# Reading a minibinder interface on dephospho-CoA kinase

The surface this binder covers is mostly helical, with nonpolar patches set among charged side chains and bordered by loops. It belongs to dephospho-CoA kinase from Paracoccaceae. The binder has 78 residues and meets it with a helix and several strands. All structures and binding outcomes here are computed, not measured.

Target sequence: MSYLLGLTGSIGMGKSTTAALFAARGCLIWDADVTVHRAYSEGGDGIAEIRKIAATAIDSNGVNRDKLRTLILEDRTLLAKIEAIIHPIVQKDRQAFITSNPGSILVFDIPLLFELNSESDFDAVACVLSTLEMQKTRVMARPGMTRAHLEMIISKQLPAADKAARANYIIDTATEDTAIAAVDSVLKDIKRKVENA

Starting binder: MEILGAFVFRRGNYLVTAELVRDDDGEYVLLVYEYYYDDDDDDDDDEYVGSRKYVFRSPSNDPRAYEFIYLLFYSLFQ

Here is the predicted structure of the unmutated complex.
Amino acid sequence: MSYLLGLTGSIGMGKSTTAALFAARGCLIWDADVTVHRAYSEGGDGIAEIRKIAATAIDSNGVNRDKLRTLILEDRTLLAKIEAIIHPIVQKDRQAFITSNPGSILVFDIPLLFELNSESDFDAVACVLSTLEMQKTRVMARPGMTRAHLEMIISKQLPAADKAARANYIIDTATEDTAIAAVDSVLKDIKRKVENA
Amino acid sequence: MEILGAFVFRRGNYLVTAELVRDDDGEYVLLVYEYYYDDDDDDDDDEYVGSRKYVFRSPSNDPRAYEFIYLLFYSLFQ
């Protein structure tokens, strides 16, 4: 039996750093974005089907992401067709990850977990939260981001209080030390629950 | 209109934002914006020069399909 921990959080809240903290403590990490990237890469499971609908975007390395992006912007129906190819591959990969790793704590990096009501897929959900100022700092470190764009995006997302109310665990990433303490606390609680089950 | 998720990337001379929304009719849509900046002149000031808006819909109104549409679009900008 594996323990399925959903990990989610909004842009700039420190989710990838938190996933690394779980990995350093022996958890296995599943990341949908990595799986999508693999499906696009040379030898990936999606190449043959994507070639049927977007052949000009395929090169020696698999899907050329710049070319595919251009095609998607030119044909608004293409993205849904690609999703229909990729979605089953990602679902199969996720299930194989679960079945291949019994007795482990499995952490699933899920960006829209609450927005799409996916809580029931997991034994528990951890939400990464930080101060508004730290969120802005992390996002503003990205080249080309303006404060106005960040403010617009933040104002349109599900409020942090709503996410906090729905999560089983909160991982405070205001500092490295708070994130470490939160991850250690979460794992202590999970290990206790697994041992008593 | 309800915004379920958003991301932002810089791609060369432009900034891309994507927003997954659920409209008032309960339909999901991915809205993509490209913002263009002029970076061929002086110093560290980028001047905004324009934008484009793209609207992506799926024949399926399945929220899990839209989750992967969002992730797929995200992966194209990494």

Each trial mutates the baseline, meaning the best design so far, and is compared with it.

## Trial 1: Position 72

The binder's helix residue L72 packs against target Y40, L79, I82 and E83. Is L to F at position 72 expected to increase affinity?

Result: No, a decrease is expected. The variant has no reliable pose, but a rigid ring may be too bulky for this site.

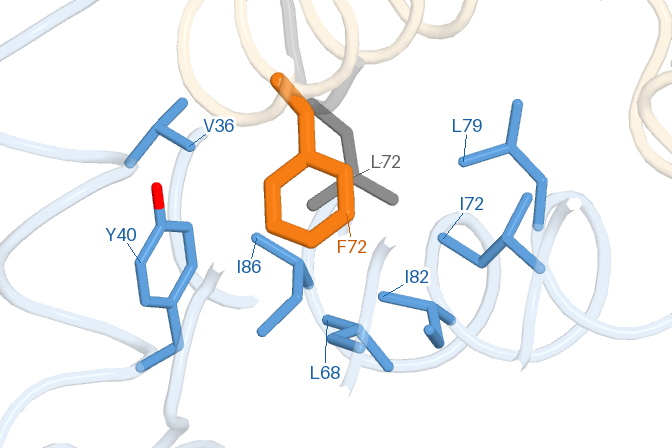
L to F at position 72 near target Y40, L79 and I82, with the old side chain gray, the new one orange and target residues blue. In every panel, a dashed line is a polar contact in that particular model; the text goes by what most predictions agree on, which may be fewer bonds.

## Trial 2: Position 68

Binder F68, one helical turn away, lies against target E83, H87 and V90. Where does F to W at position 68 stand relative to the baseline?

Result: Behind it in predicted binding. Its placement is uncertain, and tryptophan's double ring plausibly needs more room than is available.

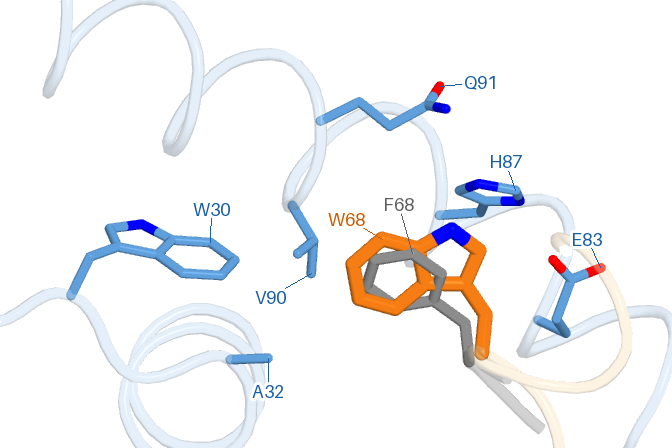
F to W at position 68, with target E83, H87 and V90.

## Trial 3: Positions 19, 64 and 69

Binder strand residue E19 forms a salt bridge with target K156. In the helix, R64 grazes target H87, and I69 meets L79 and E83. Would E to R at position 19, R to A at 64 and I to V at 69 weaken or strengthen predicted binding?

Result: Weaken it, most likely. No dependable pose emerges. Reversing the charge opposite K156 is a suspect, but the three effects cannot be separated.

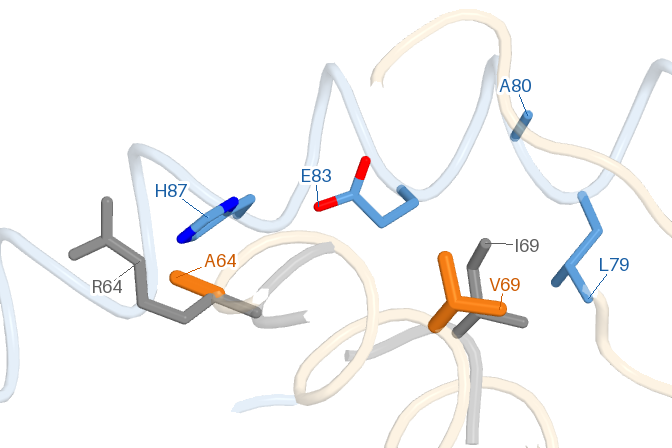
I to V at position 69 and R to A at 64, with target L79, E83 and H87.

## Trial 4: Position 69

Say we make only I to T at position 69, where the binder's helix touches target L79 and E83. Gain, loss or no real change?

Result: A predicted loss, with the pose unresolved. Threonine may suit the spot poorly because it brings a hydroxyl beside nonpolar L79.

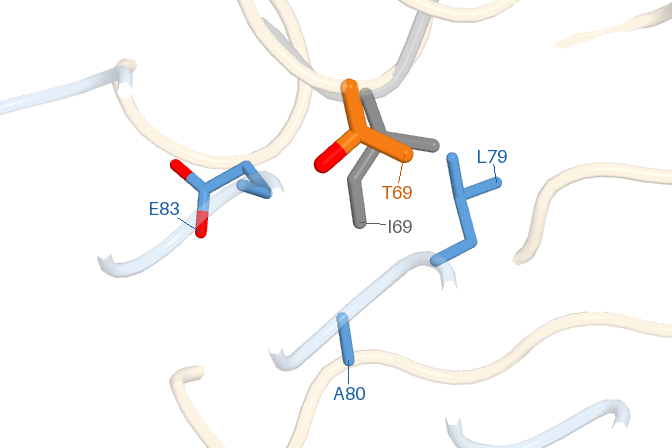
I to T at position 69, with target L79, A80 and E83.

## Trial 5: Positions 37, 69 and 76

Binder loop residue Y37 has no lasting target contact, and I69 meets target L79 and E83. Binder L76 packs on target Y40, R65 and L68, its backbone hydrogen-bonding to R69. Are Y to F at position 37, I to G at 69 and L to Y at 76 expected to raise affinity?

Result: No, little change is expected, so the baseline stays. The binder shifts: F37 reaches target A148, H149 and M152, G69's backbone bonds to E83, and Y76 bonds to the backbone of R65 and D66. Binder E34 gains a salt bridge with target R69, while I3, L4 and A6 lose their packing. Gains and losses seem to cancel, so this says little about glycine in the original pose.

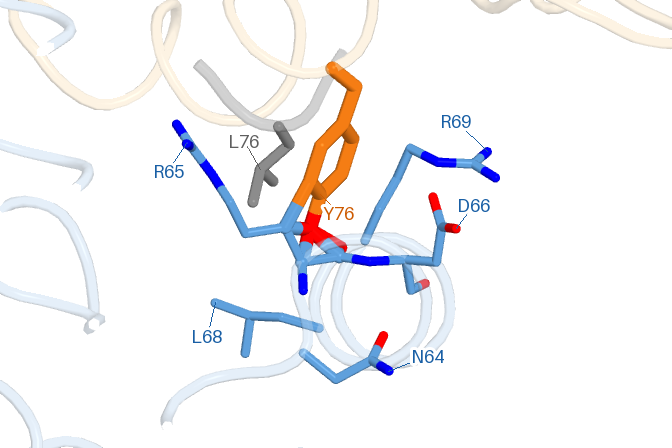
L to Y at position 76, with target R65, D66 and R69 and the old binder laid onto the new pose.

## Trial 6: Positions 11, 56 and 57

Binder strand residue R11 pairs with target D66, close to the like-charged R69. On another strand, F56 packs against target I72, R76 and L79, while loop residue R57 brushes A80. Where do R to K at position 11, F to E at 56 and R to K at 57 leave the design?

Result: Far behind the baseline in predicted binding, with no trustworthy pose. Both lysines preserve charge, so replacing a ring with a carboxylate beside I72 and L79 is the likeliest cause, though it is not isolated.

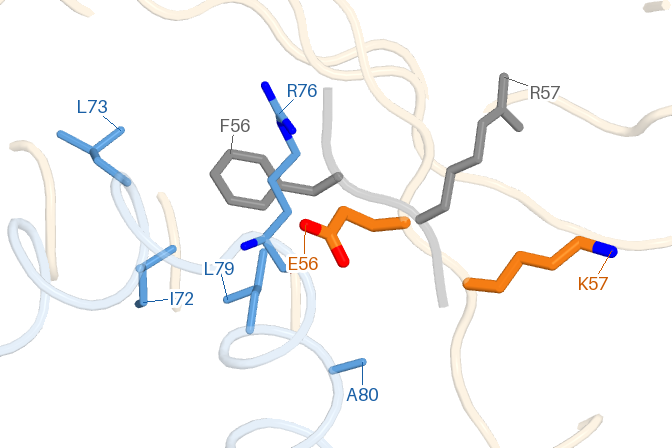
F to E at position 56 and R to K at 57, with target I72, R76, L79 and A80.

## Trial 7: Positions 15, 67 and 71

Binder strand residue L15 touches target H149, while helix residues E67 and L71 touch L116 and A32, respectively. Would L to I at position 15, E to T at 67 and L to E at 71 make binding weaker or stronger?

Result: Weaker, by prediction. The arrangement is unclear. Putting a charge against nonpolar A32 could be costly, but either other mutation may contribute.

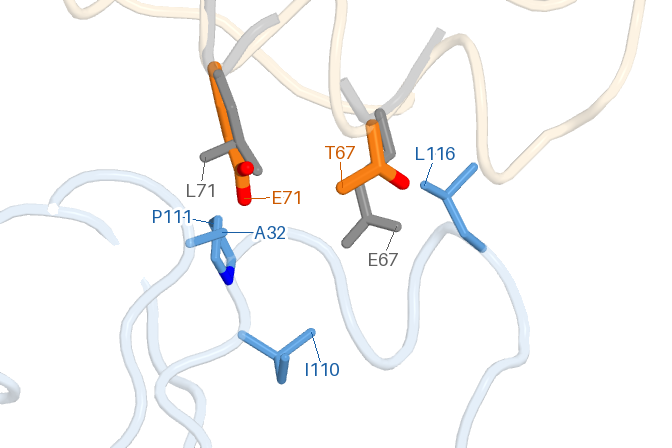
L to E at position 71 and E to T at 67, with target A32, I110 and L116.

## Trial 8: Position 8

Binder V8, in the first strand, packs against target M145 and I153, and its backbone bonds to R142. Say we introduce V to E at position 8. Gain, loss or no real change?

Result: A computed loss. The variant cannot be placed with confidence, but a longer, charged side chain probably fits badly against these nonpolar neighbors.

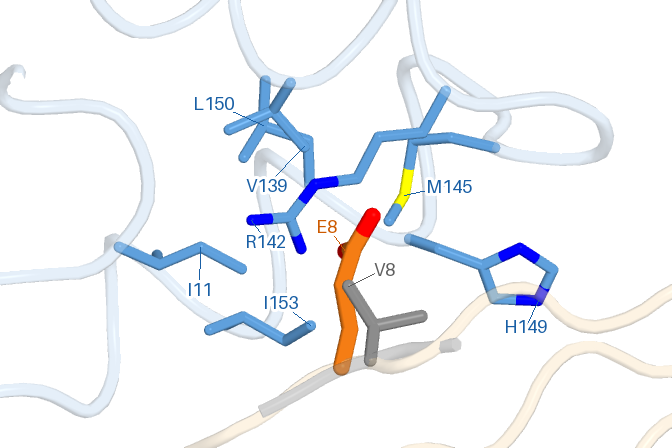
V to E at position 8, with target R142, M145 and I153 and the variant laid onto the earlier design's pose.

## Trial 9: Position 72

Binder L72 sits among target Y40, L79, I82 and E83. Is L to T at position 72 expected to increase affinity?

Result: Yes, a large increase is expected, and this becomes the baseline. T72 still packs on L79 and I82, and its backbone hydrogen-bonds to Y40. Binder F68 gains target Q91, I69 gains A80, and S75 bonds to D33, although V8 loses M145. A smaller side chain may let the helix settle more snugly, which also fits phenylalanine's poor showing.

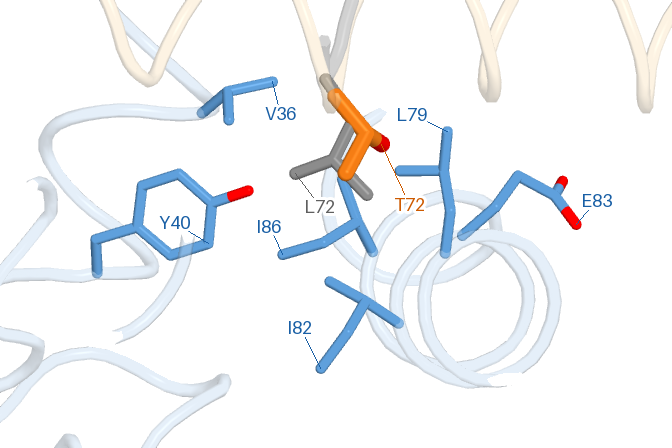
L to T at position 72, with target Y40, L79 and I82.

## Trial 10: Position 54

Binder Y54, on the fourth strand, rests against target L73 and R76. How does Y to R at position 54 stand against the new baseline?

Result: Far behind in predicted binding. No convincing pose is found. Arginine gives up the ring and may be repelled by R76.

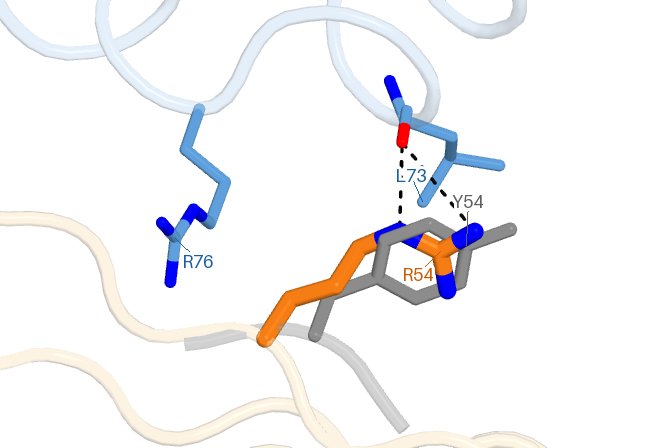
Y to R at position 54, with target L73 and R76.

## Trial 11: Position 4

Binder L4, in the first strand, packs against target E115. Would L to F at position 4 bind more weakly or more strongly?

Result: Much more weakly, the prediction says. The pose is uncertain. The ring might crowd E115 or disturb the binder's fold, but this contact alone does not explain so large a drop.

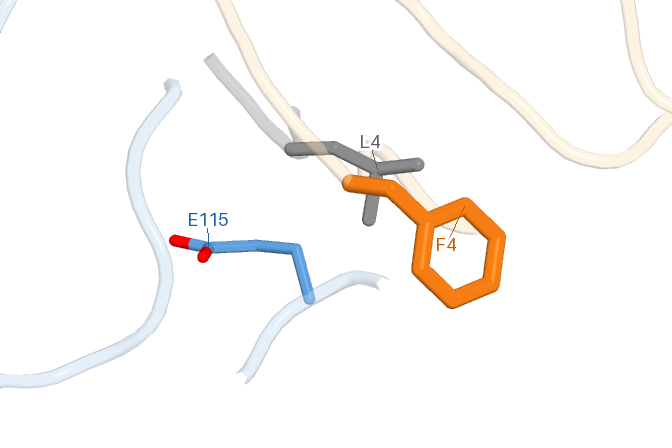
L to F at position 4, with target E115.

## Trial 12: Position 46

Binder D46 lies in an acidic loop and makes no consistent target contact. Say we introduce D to V at position 46. Gain, loss or no real change?

Result: A large predicted loss. V46 makes no steady contact either. Binder R10 gains target G144 and H149, and L15 gains M152, but I3 loses K156, A6 loses I153, and S75 loses a backbone bond to H37. The effect appears indirect, and the contacts leave its cause open.

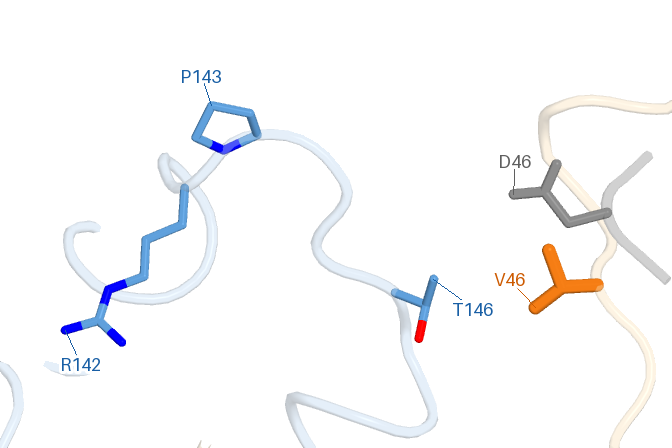
D to V at position 46, with target R142, P143 and T146.

## Trial 13: Position 54

Binder Y54 lies against target L73 and R76. Is Y to F at position 54, which removes the hydroxyl, expected to increase affinity?

Result: No, essentially no change is expected, and tyrosine stays. F54 keeps L73 but not R76, and binder contacts with target Q91 and H37 drop away. The hydroxyl seems dispensable.

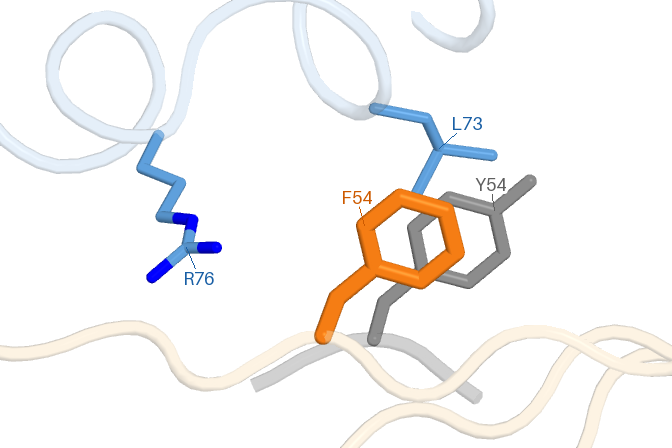
Y to F at position 54, with target L73 and R76.

## Trial 14: Positions 3, 10 and 54

In the binder's strands, I3 touches target K156, R10 has no stable partner, and Y54 meets L73 and R76. Where do I to T at position 3, R to E at 10 and Y to A at 54 place the design?

Result: Far behind the baseline in predicted binding. T3 retains K156, E10 only skims G144, and A54 touches R76 but not L73. Binder Y14 and E34 gain polar contacts with target R69, while the helix end loses its bonds to H37 and R69. Removing the ring from L73 may matter, but no single mutation can be blamed.

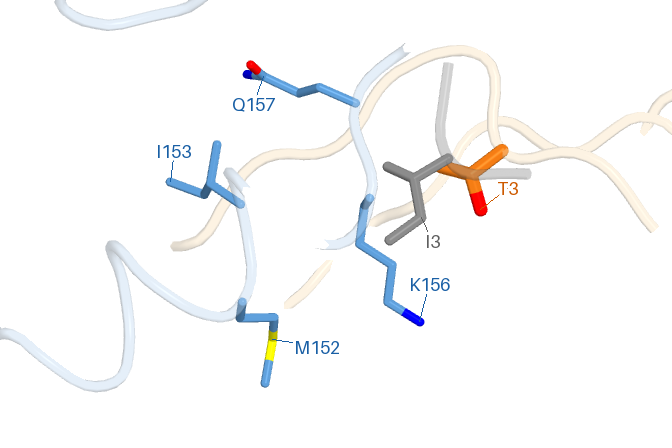
I to T at position 3, with target M152, I153, K156 and Q157.

## Trial 15: Position 68

Binder F68 now packs against target E83, H87, V90 and Q91. Would F to M at position 68 bind more weakly or more strongly?

Result: More strongly, by prediction, and the mutation is kept. M68 trades Q91 for nonpolar I86, although binder L71 loses target A32, D33 and V36. A slim, flexible side chain may follow this surface better than either phenylalanine or tryptophan.

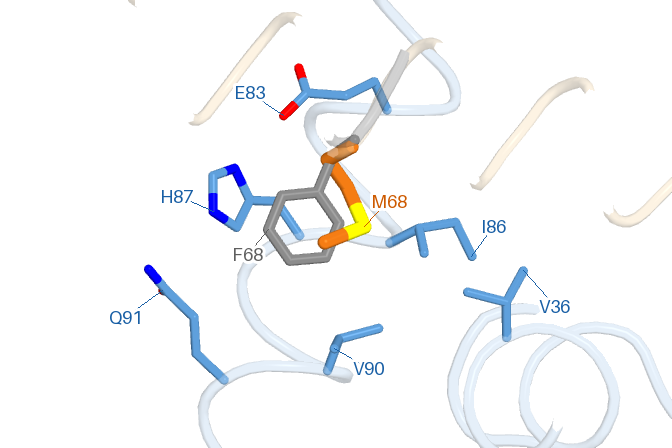
F to M at position 68, with target E83, I86, H87 and V90.

## Trial 16: Positions 8, 15 and 69

In this baseline, binder V8 touches target M145, L15 just reaches G144, and I69 packs on L79, A80 and E83. Say we combine V to T at position 8, L to R at 15 and I to L at 69. Gain, loss or no real change?

Result: A predicted gain, and all three are carried forward. T8 touches G144 and M145, R15 packs on G144, and L69 keeps the same partners. Binder L71 regains target A32, D33 and V36. Threonine preserves valine's compact shape, and leucine generally favors helices, but the credit belongs to the set.

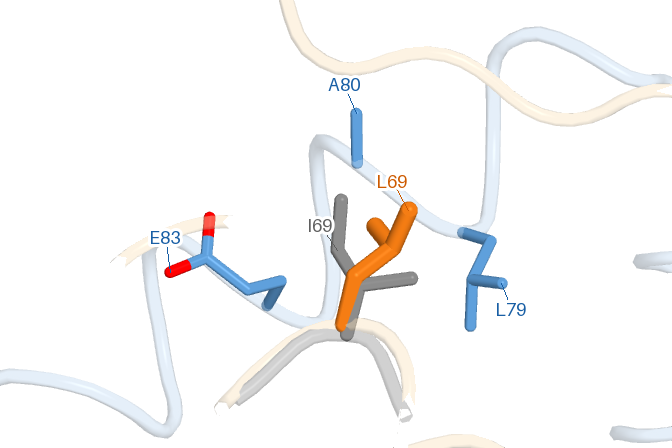
I to L at position 69, with target L79, A80 and E83.

## Trial 17: Position 54

Binder Y54 now packs only on target L73. Is Y to H at position 54 expected to increase affinity?

Result: No, about the same affinity is expected, so tyrosine remains. H54 packs on L73 and hydrogen-bonds to its backbone. Binder T8 and R22 gain bonds to the target backbone at P143 and E115, while Q78 loses H37. Different rings seem to serve here, and extra hydrogen bonds need not bring a net gain.

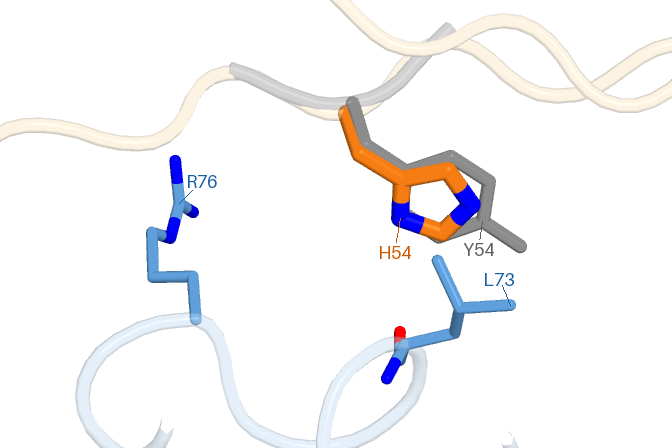
Y to H at position 54, with target L73 and R76.

## What the target asks of a binder

The best design comes from trial 16 and carries T8, R15, M68, T72 and L69. It is predicted to bind far better than the start, with a confidently modelled interface.

Final binder: MEILGAFTFRRGNYRVTAELVRDDDGEYVLLVYEYYYDDDDDDDDDEYVGSRKYVFRSPSNDPRAYEMLYLTFYSLFQ

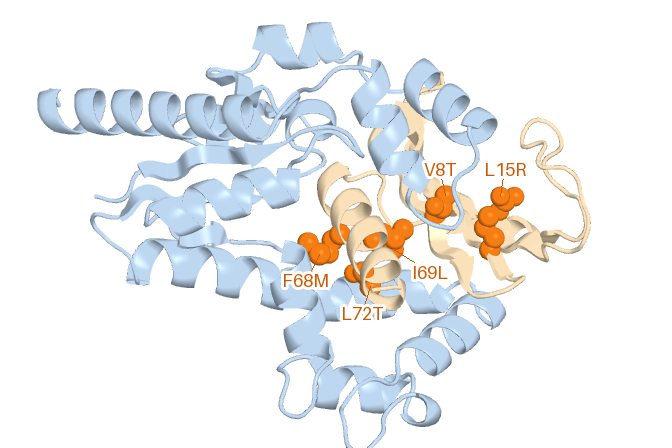
The final complex, with the target pale blue, the binder pale orange and side chains that differ from the start as orange spheres.

The predictions favor a binder helix that fits without excess bulk. Position 72 does best with small threonine against target L79 and I82, and position 68 with flexible methionine against H87 and V90. Leucines at 69, 71 and 76 pack on target L79, V36 and Y40, respectively, while binder S75 hydrogen-bonds to D33.

On the strands, the predictions favor a ring at position 54 against target L73, whether tyrosine, phenylalanine or histidine. They also support a compact, uncharged residue at 8 beside target M145, leucine at 4 and, less directly, phenylalanine at 56 against I72 and L79.

They disfavor larger rings at binder positions 4, 68 and 72, glutamate at 8, arginine at 54 and threonine at 69. Acidic residues at 56 and 71 are suspect, though tried only in combinations. Even loop residue D46, with no steady target contact, is predicted to be costly to replace with valine.